Mutating an antibody Fv against a glutaredoxin-like protein

The target is a glutaredoxin-like protein from a bilaterian animal. Its site spans helices, a strand and loops, mixing hydrophobic side chains with polar and basic ones.

Target sequence: MLTLLPRLLHQTKNHHFLRRCCSQRPLPVLTLFTKDPCPLCDEAKEVLEPYKHKFVLQEVDISLPENSVWHDRYKYDIPVFHLNGQFLMMHRVNTNILEKGLAKAERQTTQ

Starting Fv: VH: QVQLVQSGAEVKKPGASVKVSCKAFGYPSNIPHIHWVRQAPGQGLEWVGWILSFDLYVNYAQKFQGRVTMTRDTSISTAYMELSRLRSDDTAVYYCARRVGRILGFAIWGQGTMVTVSS VL: DIQMTQSPSSVSASVGDRVTIACRASESINKDLNWYQQRPGKAPQLLIYAASRLQSGVPSRFSGSGSGTDFTLTINSLQPEDFATYYCQQDYDLPLTFGGGTKLEIK

A model of the two together, with the target as the first chain:
């Protein structure tokens, strides 16, 4: 069964808009392993504020039953950060490491 | 309170390898990460590298790249640092160290392991 | 690599003196600077982290200050147990690096 894509997007002024949308780069996913309460995680999110436009923040609450693997792994070290699924930093936001990681992720999405 | 206890002193010949252990005691005794720092006699402190136990992530100082290997055995709460192709200027005390919670420096140190490289 | 330069390399002082040790980073490290004390034959012990935060159990006569490239450890009212070697260490970038140390001797 063929599902037709809307021809309106390909045959209108939105044809140019569609091409520009397709060239946009996806933001990297920054994963914060956290729990409630976690004052250090709250402090870390404040440090992240100037960078929020450069990533999608995913929070993982390690105290939830479905996250027991992350709880066992990280319960003594939160906040822990992964960038695009890879370990980046722990205990705090190190802005130098964050900036280098974001720059590396941007390079990989342009290539 | 967590304590780090290291293996005993070693005497090696040039060209040999040495493997130093660092065991965590106390609760919690897991070793989520361990740093290694060395100190030549009468000299300052030098960072060798670190290992993140559960992700097997390692980072070594460039001067040790290719000669150092950091590993762990989580079942016995022990981290290891192996240094190969030993030279006389590798003679030093080797420390393991770690952070604790919000304390960003190395709050916990092992007692050190003297490694002597001599012919 | 970020180089850490300590000064002076040694200092002689008397009990009760105020001692200041300087540490300079080759580039800005924000406040990512730790201080350690090492007594002869012992492992280093953390005194100060994040430039100015005192580790638990460290006497209040120790204080740290600074940001960017210039940092200071101050010991007010020096005690006999304070003679040791002091190291700064940057925690900003890998490889982690230490200053060359400052040996504090009691006259």
């Amino acid at each position: 069964m063929l599902t037709l894509l809307p021809r309106l997007l390909h045959q209108t002024k939105n044809h140019h808009f569609l091409r520009r949308c397709c060239s946009q780069r996806p933001l990297p996913v920054l994963t914060l392993f956290t729990k409630d309460p976690c004052p250090l995680c709250d402090e870390a999110k404040e440090v992240l504020e100037p960078y929020k436009h450069k990533f999608v923040l995913q929070e993982v609450d390690i105290s939830l039953p479905e996250n027991s693997v992350w709880h066992d792994r990280y319960k003594y070290d939160i906040p822990v950060f992964h960038l695009n699924g890879q370990f980046l930093m722990m205990h705090r936001v190190n802005t130098n490491i964050l900036e280098k990681g974001l720059a590396k992720a941007e390079r990989q999405t342009t290539q | 309170q967590v304590q780090l206890v290291q293996s005993g002193a070693e005497v090696k010949k040039p060209g040999a390898s040495v493997k130093v252990s660092c065991k965590a005691f106390g609760y919690p005794s897991n070793i989520p990460h361990i740093h290694w720092v060395r100190q030549a006699p009468g000299q300052g402190l030098e960072w060798v590298g670190w290992i993140l136990s559960f992700d097997l992530y390692v980072n070594y100082a460039q001067k040790f790249q290719g000669r150092v290997t950091m590993t762990r055995d989580t079942s016995i709460s022990t981290a290891y640092m192996e240094l190969s192709r030993l030279r006389s200027d590798d003679t030093a005390v080797y420390y393991c160290a770690r952070r604790v919670g919000r304390i960003l420096g190395f709050a916990i140190w092992g007692q050190g392991t003297m490694v002597t490289v001599s012919s | 690599d970020i180089q850490m330069t300590q000064s002076p390399s040694s200092v002689s002082a008397s009990v009760g003196d105020r001692v200041t040790i300087a540490c300079r980073a080759s580039e800005s490290i924000n406040k990512d600077l730790n201080w350690y004390q090492q007594r002869p034959g012992k492992a280093p012990q953390l005194l100060i982290y994040a430039a100015s935060r005192l580790q638990s159990g460290v006497p209040s006569r120790f204080s740290g200050s600074g940001s960017g490239t210039d940092f200071t450890l101050t010991i007010n009212s020096l005690q006999p147990e304070d003679f040791a070697t002091y190291y700064c260490q940057q925690d900003y970038d890998l490889p982690l690096t230490f200053g060359g140390g400052t040996k504090l001797e009691i006259k």

Every structure and outcome here is computed, and none is measured. Numbering runs sequentially along each chain, without an antibody scheme.

Initially, the heavy-chain CDR-H1 meets target Y76 and D77, CDR-H2 covers R73, Y74, F87 and M90, and CDR-H3 reaches L40, H91 and R92. The light-chain loops face target R92, N94, N96 and K100. Each mutant is built on and compared with the template, the best design so far.

1. With heavy-chain P28G+R102A and light-chain D91E, predicted association is on par with the template, which stays. Glycine gives up the contact with target Y76, while alanine still reaches L40 and glutamate keeps the backbone hydrogen bond to R92. A new salt bridge from heavy-chain R98 to target D77 may offset the loss.

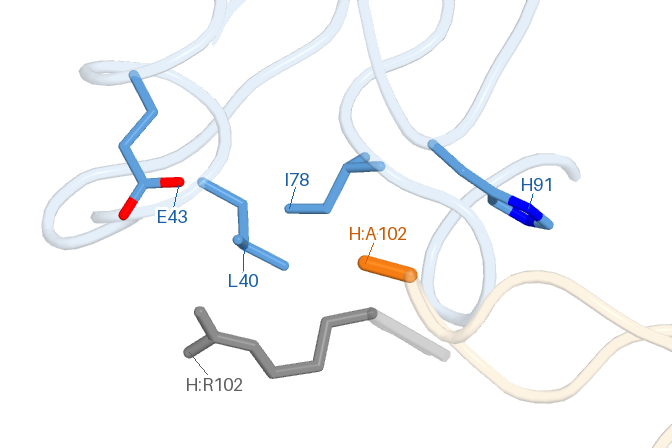
Heavy-chain R102A near target L40, E43, I78 and H91, with the old side chain gray, the new one orange and target residues blue. The close-ups each come from a single predicted structure, whose polar contacts are dashed; a bond that most other predictions lack is treated as absent in the text.

2. The complex bearing heavy-chain P28F+P32D and light-chain Y92Q is predicted to be looser than the template's. The prolines lie against target Y76 and D77, and the tyrosine against N96, but the mutant cannot be placed reliably. An aspartate beside target D77 could be repelled, though no mutation is isolated.

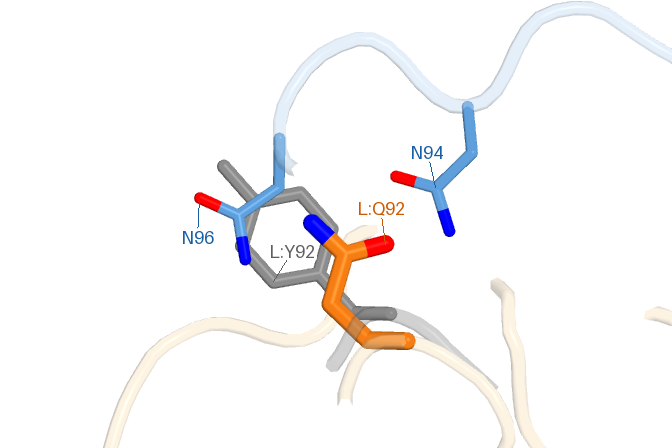
Light-chain Y92Q with target N94 and N96.

3. Heavy-chain F54T with light-chain D32T+Y92W: predicted binding is down against the template. There is no dependable model of this complex. The threonines remove an aromatic ring from target R73 and a salt-bridge partner from R92, both plausible costs, but the tryptophan's share cannot be separated.

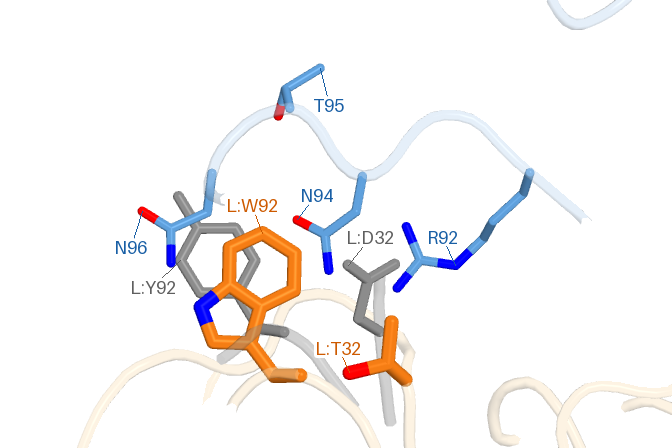
Light-chain D32T+Y92W with target R92, N94, T95 and N96.

4. Here's what heavy-chain Y57L with light-chain Y92W does: it raises predicted affinity, and this mutant becomes the template. Leucine grazes target F87, where the tyrosine has no lasting contact. Tryptophan preserves the backbone hydrogen bonds to target N94 and N96, and its larger ring may cover N96 better. Heavy-chain H33 also meets target M90. Either mutation could be responsible.

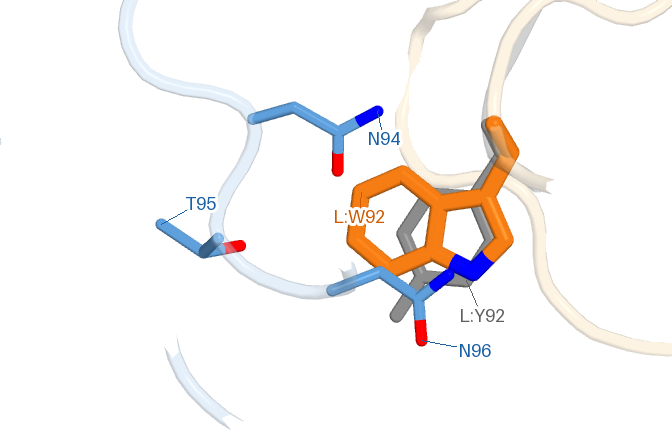
Light-chain Y92W with target N94, T95 and N96.

5. With heavy-chain D55L and light-chain D91W, modelled association is strongly disfavored relative to the template. Leucine can make neither the aspartate's salt bridge to target R73 nor its hydrogen bond to Y74. Tryptophan may crowd the backbone hydrogen bond to target R92. Without a trustworthy pose, both explanations are conjecture.

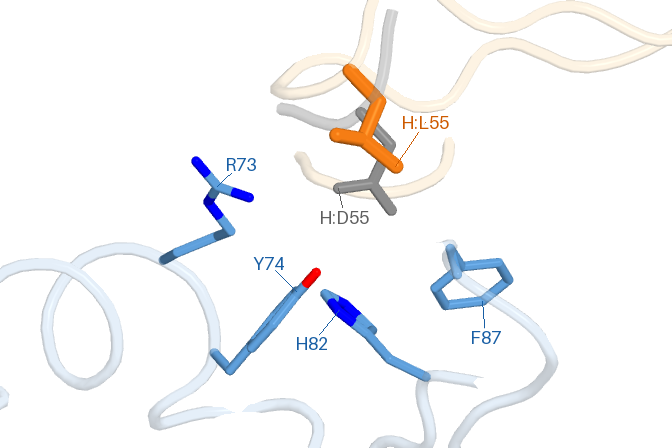
Heavy-chain D55L laid onto the template's pose, with target R73, Y74, H82 and F87.

6. The complex bearing heavy-chain N30R+P32A+F54Y is predicted to be tighter, and all three mutations are carried forward. Arginine keeps the asparagine's contact with target Y76 and adds hydrogen bonds to the backbone of D72 and R73. Its reach may explain the gain, though it is not tested alone. Alanine retains only a glancing contact with target D77, tyrosine takes over against R73, and heavy-chain H33 leaves target M90.

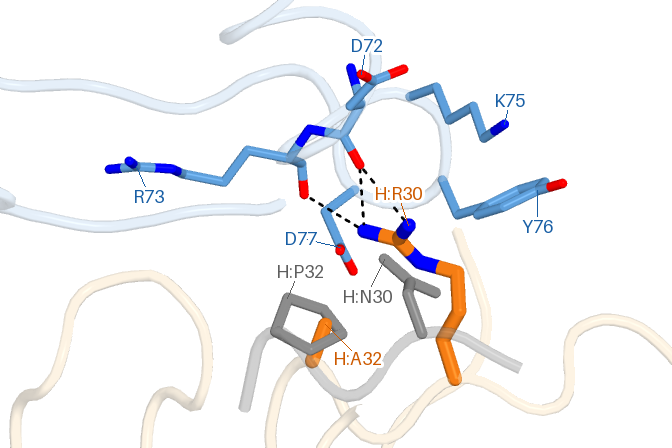
Heavy-chain N30R+P32A with target D72, R73, Y76 and D77.

7. Heavy-chain L57I+R102M: computed binding is down against the template. Isoleucine still rests against target F87 and methionine against L40, so the contacts do not explain the drop.

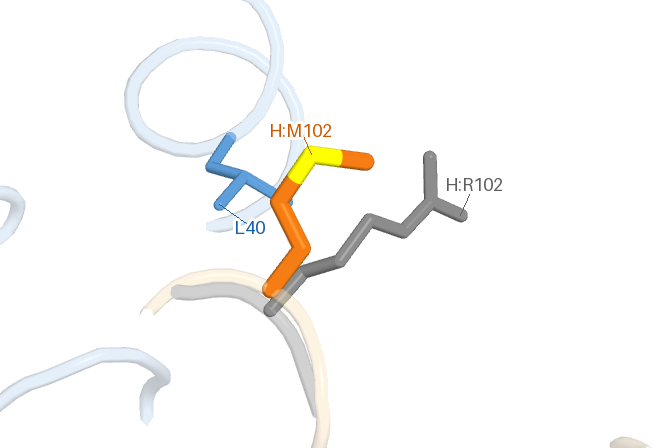
Heavy-chain R102M with target L40.

8. Heavy-chain L52Y+D55A sharply lowers predicted affinity, and the binder's position becomes uncertain. In the template, the leucine sits against target F87 and the aspartate hydrogen-bonds to Y74. Tyrosine may be too bulky there, and alanine has no polar group to offer.

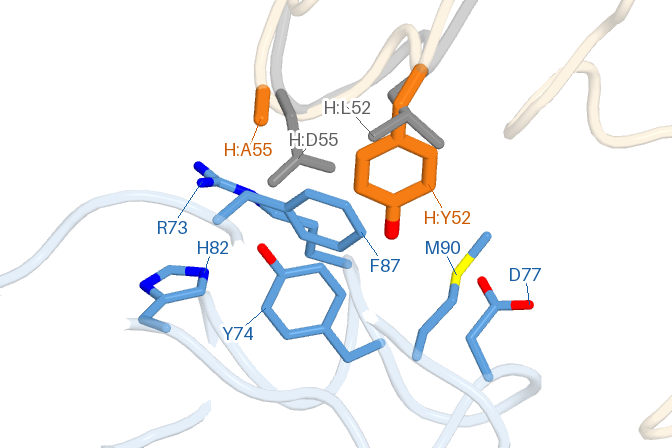
Heavy-chain L52Y+D55A with target R73, Y74, F87 and M90.

9. With heavy-chain R102P and light-chain D91E, predicted association is favored, giving a new template. Proline keeps the contact with target L40 and adds H91, which also gains hydrogen bonds from heavy-chain R99 and the G101 backbone. Glutamate trades the backbone hydrogen bond to target R92 for faint contacts with R92 and N94. Proline may stiffen CDR-H3 in a useful shape, but the two mutations arrive together.

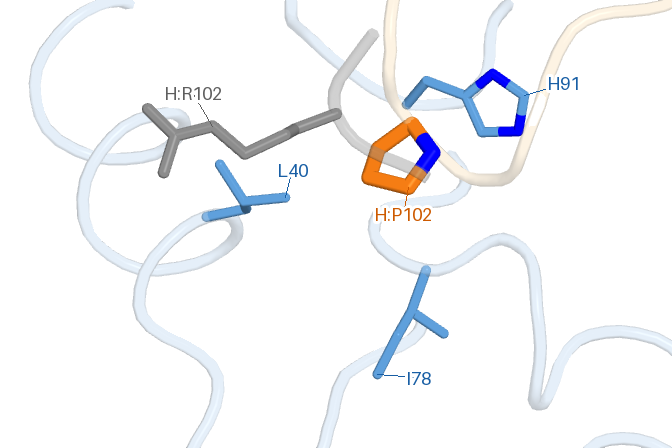
Heavy-chain R102P with target L40, I78 and H91.

10. The complex bearing heavy-chain H33L is expected to be tighter, and the mutation is kept. Leucine touches target M90 less than histidine does, so the benefit is probably indirect. Heavy-chain R99 now hydrogen-bonds to the target M90 backbone, while heavy-chain Y54 bonds to the target R73 backbone and leans on Y74. Heavy-chain D55 lets go of target Y74 and F87, so those contacts appear dispensable here.

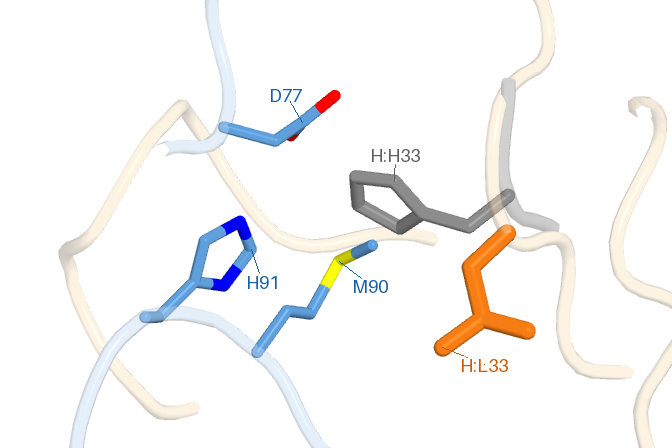
Heavy-chain H33L with target D77, M90 and H91.

11. Heavy-chain Y54Q+R99N: predicted binding is far down against the template. Glutamine still meets target R73 but loses the bond to its backbone and the contact with Y74. Asparagine stays beside target H91, yet seems too short to hydrogen-bond to it or to the M90 backbone. Proximity alone apparently cannot replace these bonds.

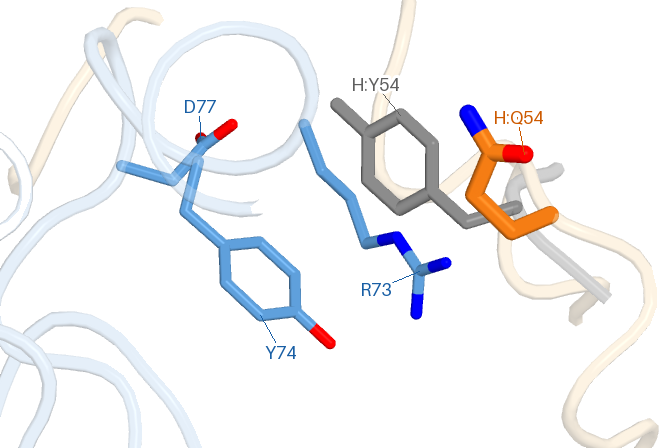
Heavy-chain Y54Q with target R73, Y74 and D77.

12. Here's what heavy-chain R30N with light-chain D32R does: it greatly lowers predicted affinity. Asparagine holds only the backbone of target D72, releasing R73 and Y76. The new arginine puts a like charge against target R92 in place of a salt bridge. It does find target E43 and the H91 backbone, but the pose shifts, and heavy-chain Y27, W50 and R99 lose their holds on target Y76, F87 and M90, respectively.

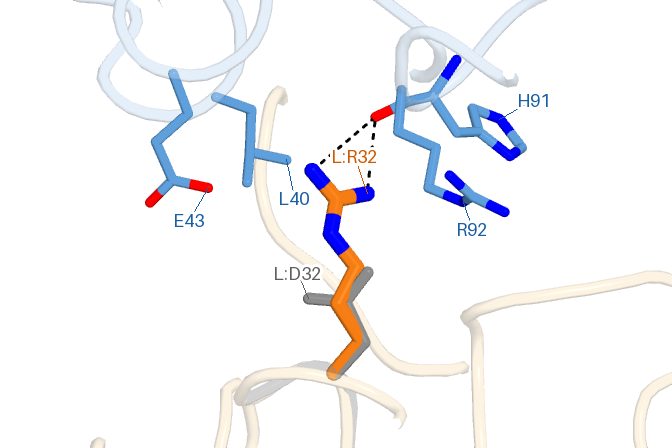
Light-chain D32R, with the old binder laid onto the new pose, near target L40, E43, H91 and R92.

13. With light-chain D93G, modelled association is strongly disfavored relative to the template. The aspartate hydrogen-bonds to target N96 and pairs with K100, whereas glycine merely brushes N96. As a lone mutation, this points to the carboxylate as an anchor, though added loop flexibility may also hurt.

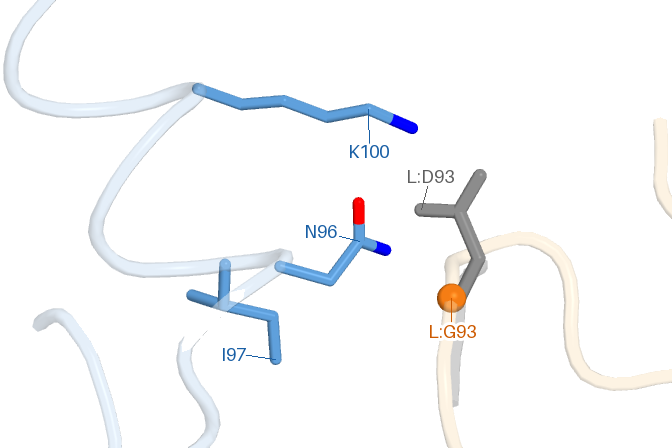
Light-chain D93G with target N96, I97 and K100.

14. The complex bearing light-chain W92Y is predicted to be looser than the template's. Both residues make backbone hydrogen bonds to target N94 and N96 and lie against N96, so the contacts offer no clear cause. The reversion does suggest that tryptophan contributes to the gain in mutant 4.

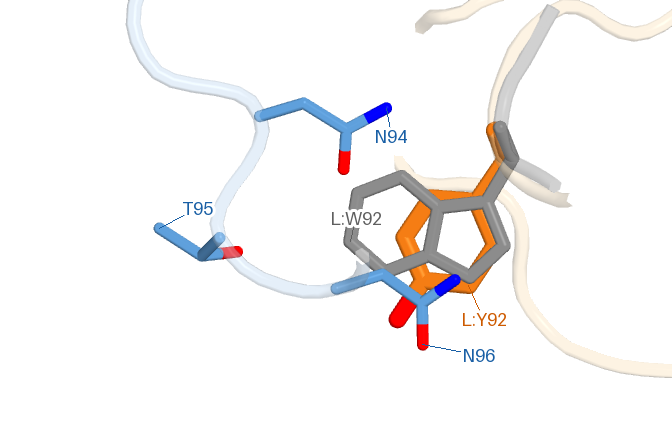
Light-chain W92Y with target N94, T95 and N96.

15. Heavy-chain R30T with light-chain E91G: computed binding is down against the template. Threonine loses the bonds to the target D72 and R73 backbone and only skims Y76, while heavy-chain P102 leaves target H91. Glycine gains a backbone hydrogen bond to target N94, and heavy-chain R98 pairs with target D77, apparently without making up the difference.

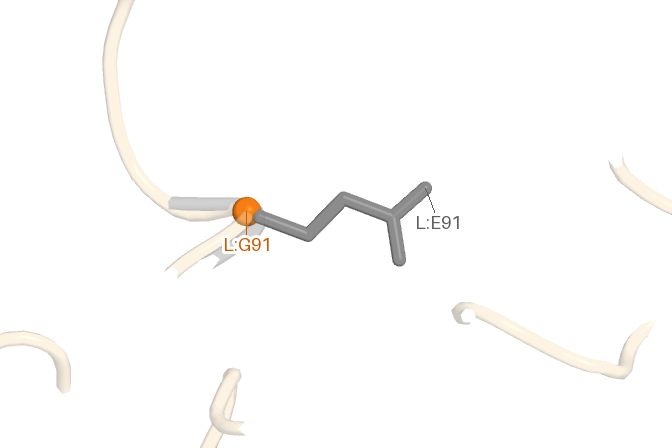
Light-chain E91G, with no target residue close enough to draw.

16. Heavy-chain Y27G leaves predicted affinity about unchanged, and the template stays. The tyrosine's hydrogen bond to target Y76 disappears and glycine makes no lasting contact, so that bond seems to contribute little.

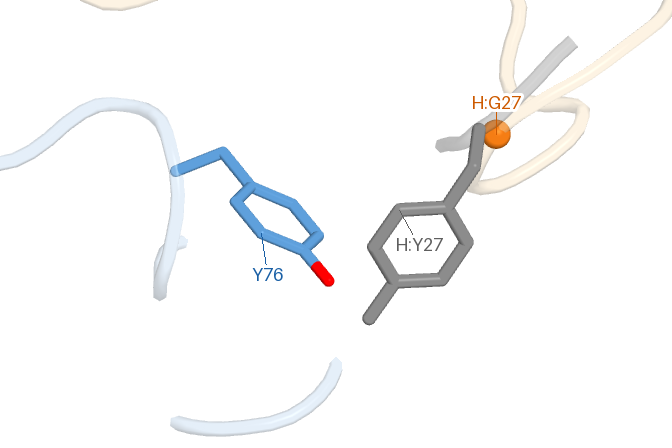
Heavy-chain Y27G with target Y76.

The best design is mutant 10, carrying heavy-chain N30R+P32A+H33L+F54Y+Y57L+R102P and light-chain D91E+Y92W. It is predicted to bind far better than the start, with a confidently modelled interface.

Final Fv: VH: QVQLVQSGAEVKKPGASVKVSCKAFGYPSRIALIHWVRQAPGQGLEWVGWILSYDLLVNYAQKFQGRVTMTRDTSISTAYMELSRLRSDDTAVYYCARRVGPILGFAIWGQGTMVTVSS VL: DIQMTQSPSSVSASVGDRVTIACRASESINKDLNWYQQRPGKAPQLLIYAASRLQSGVPSRFSGSGSGTDFTLTINSLQPEDFATYYCQQEWDLPLTFGGGTKLEIK

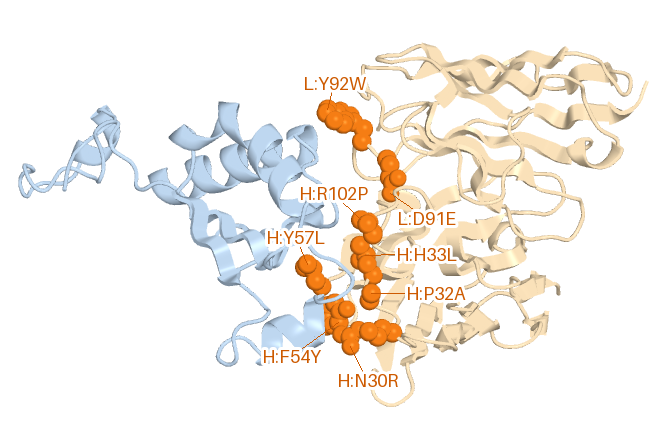
The final complex, with the target pale blue, the binder pale orange and side chains that differ from the start as orange spheres.

The predictions favor acidic side chains facing the target's basic ones: light-chain D93 at target K100 and, less directly tested, light-chain D32 at target R92. Single mutations also support tryptophan over tyrosine at light-chain 92, against target N96, and leucine over histidine at heavy-chain 33, near target M90.

On evidence from combined mutations, they favor long hydrogen-bond donors that reach the target backbone, namely heavy-chain R30, Y54 and R99. Hydrophobic contact comes from heavy-chain W50, L52 and L57 around target F87, and from heavy-chain P102 at target L40 and H91.

They argue against shortening those donors, or removing or reversing the charges at light-chain 32 and 93. Heavy-chain D55 deserves caution, since both mutants replacing it fare far worse, though each carries another mutation and the final interface shows no steady contact for it. Heavy-chain Y27, despite its hydrogen bond, appears expendable.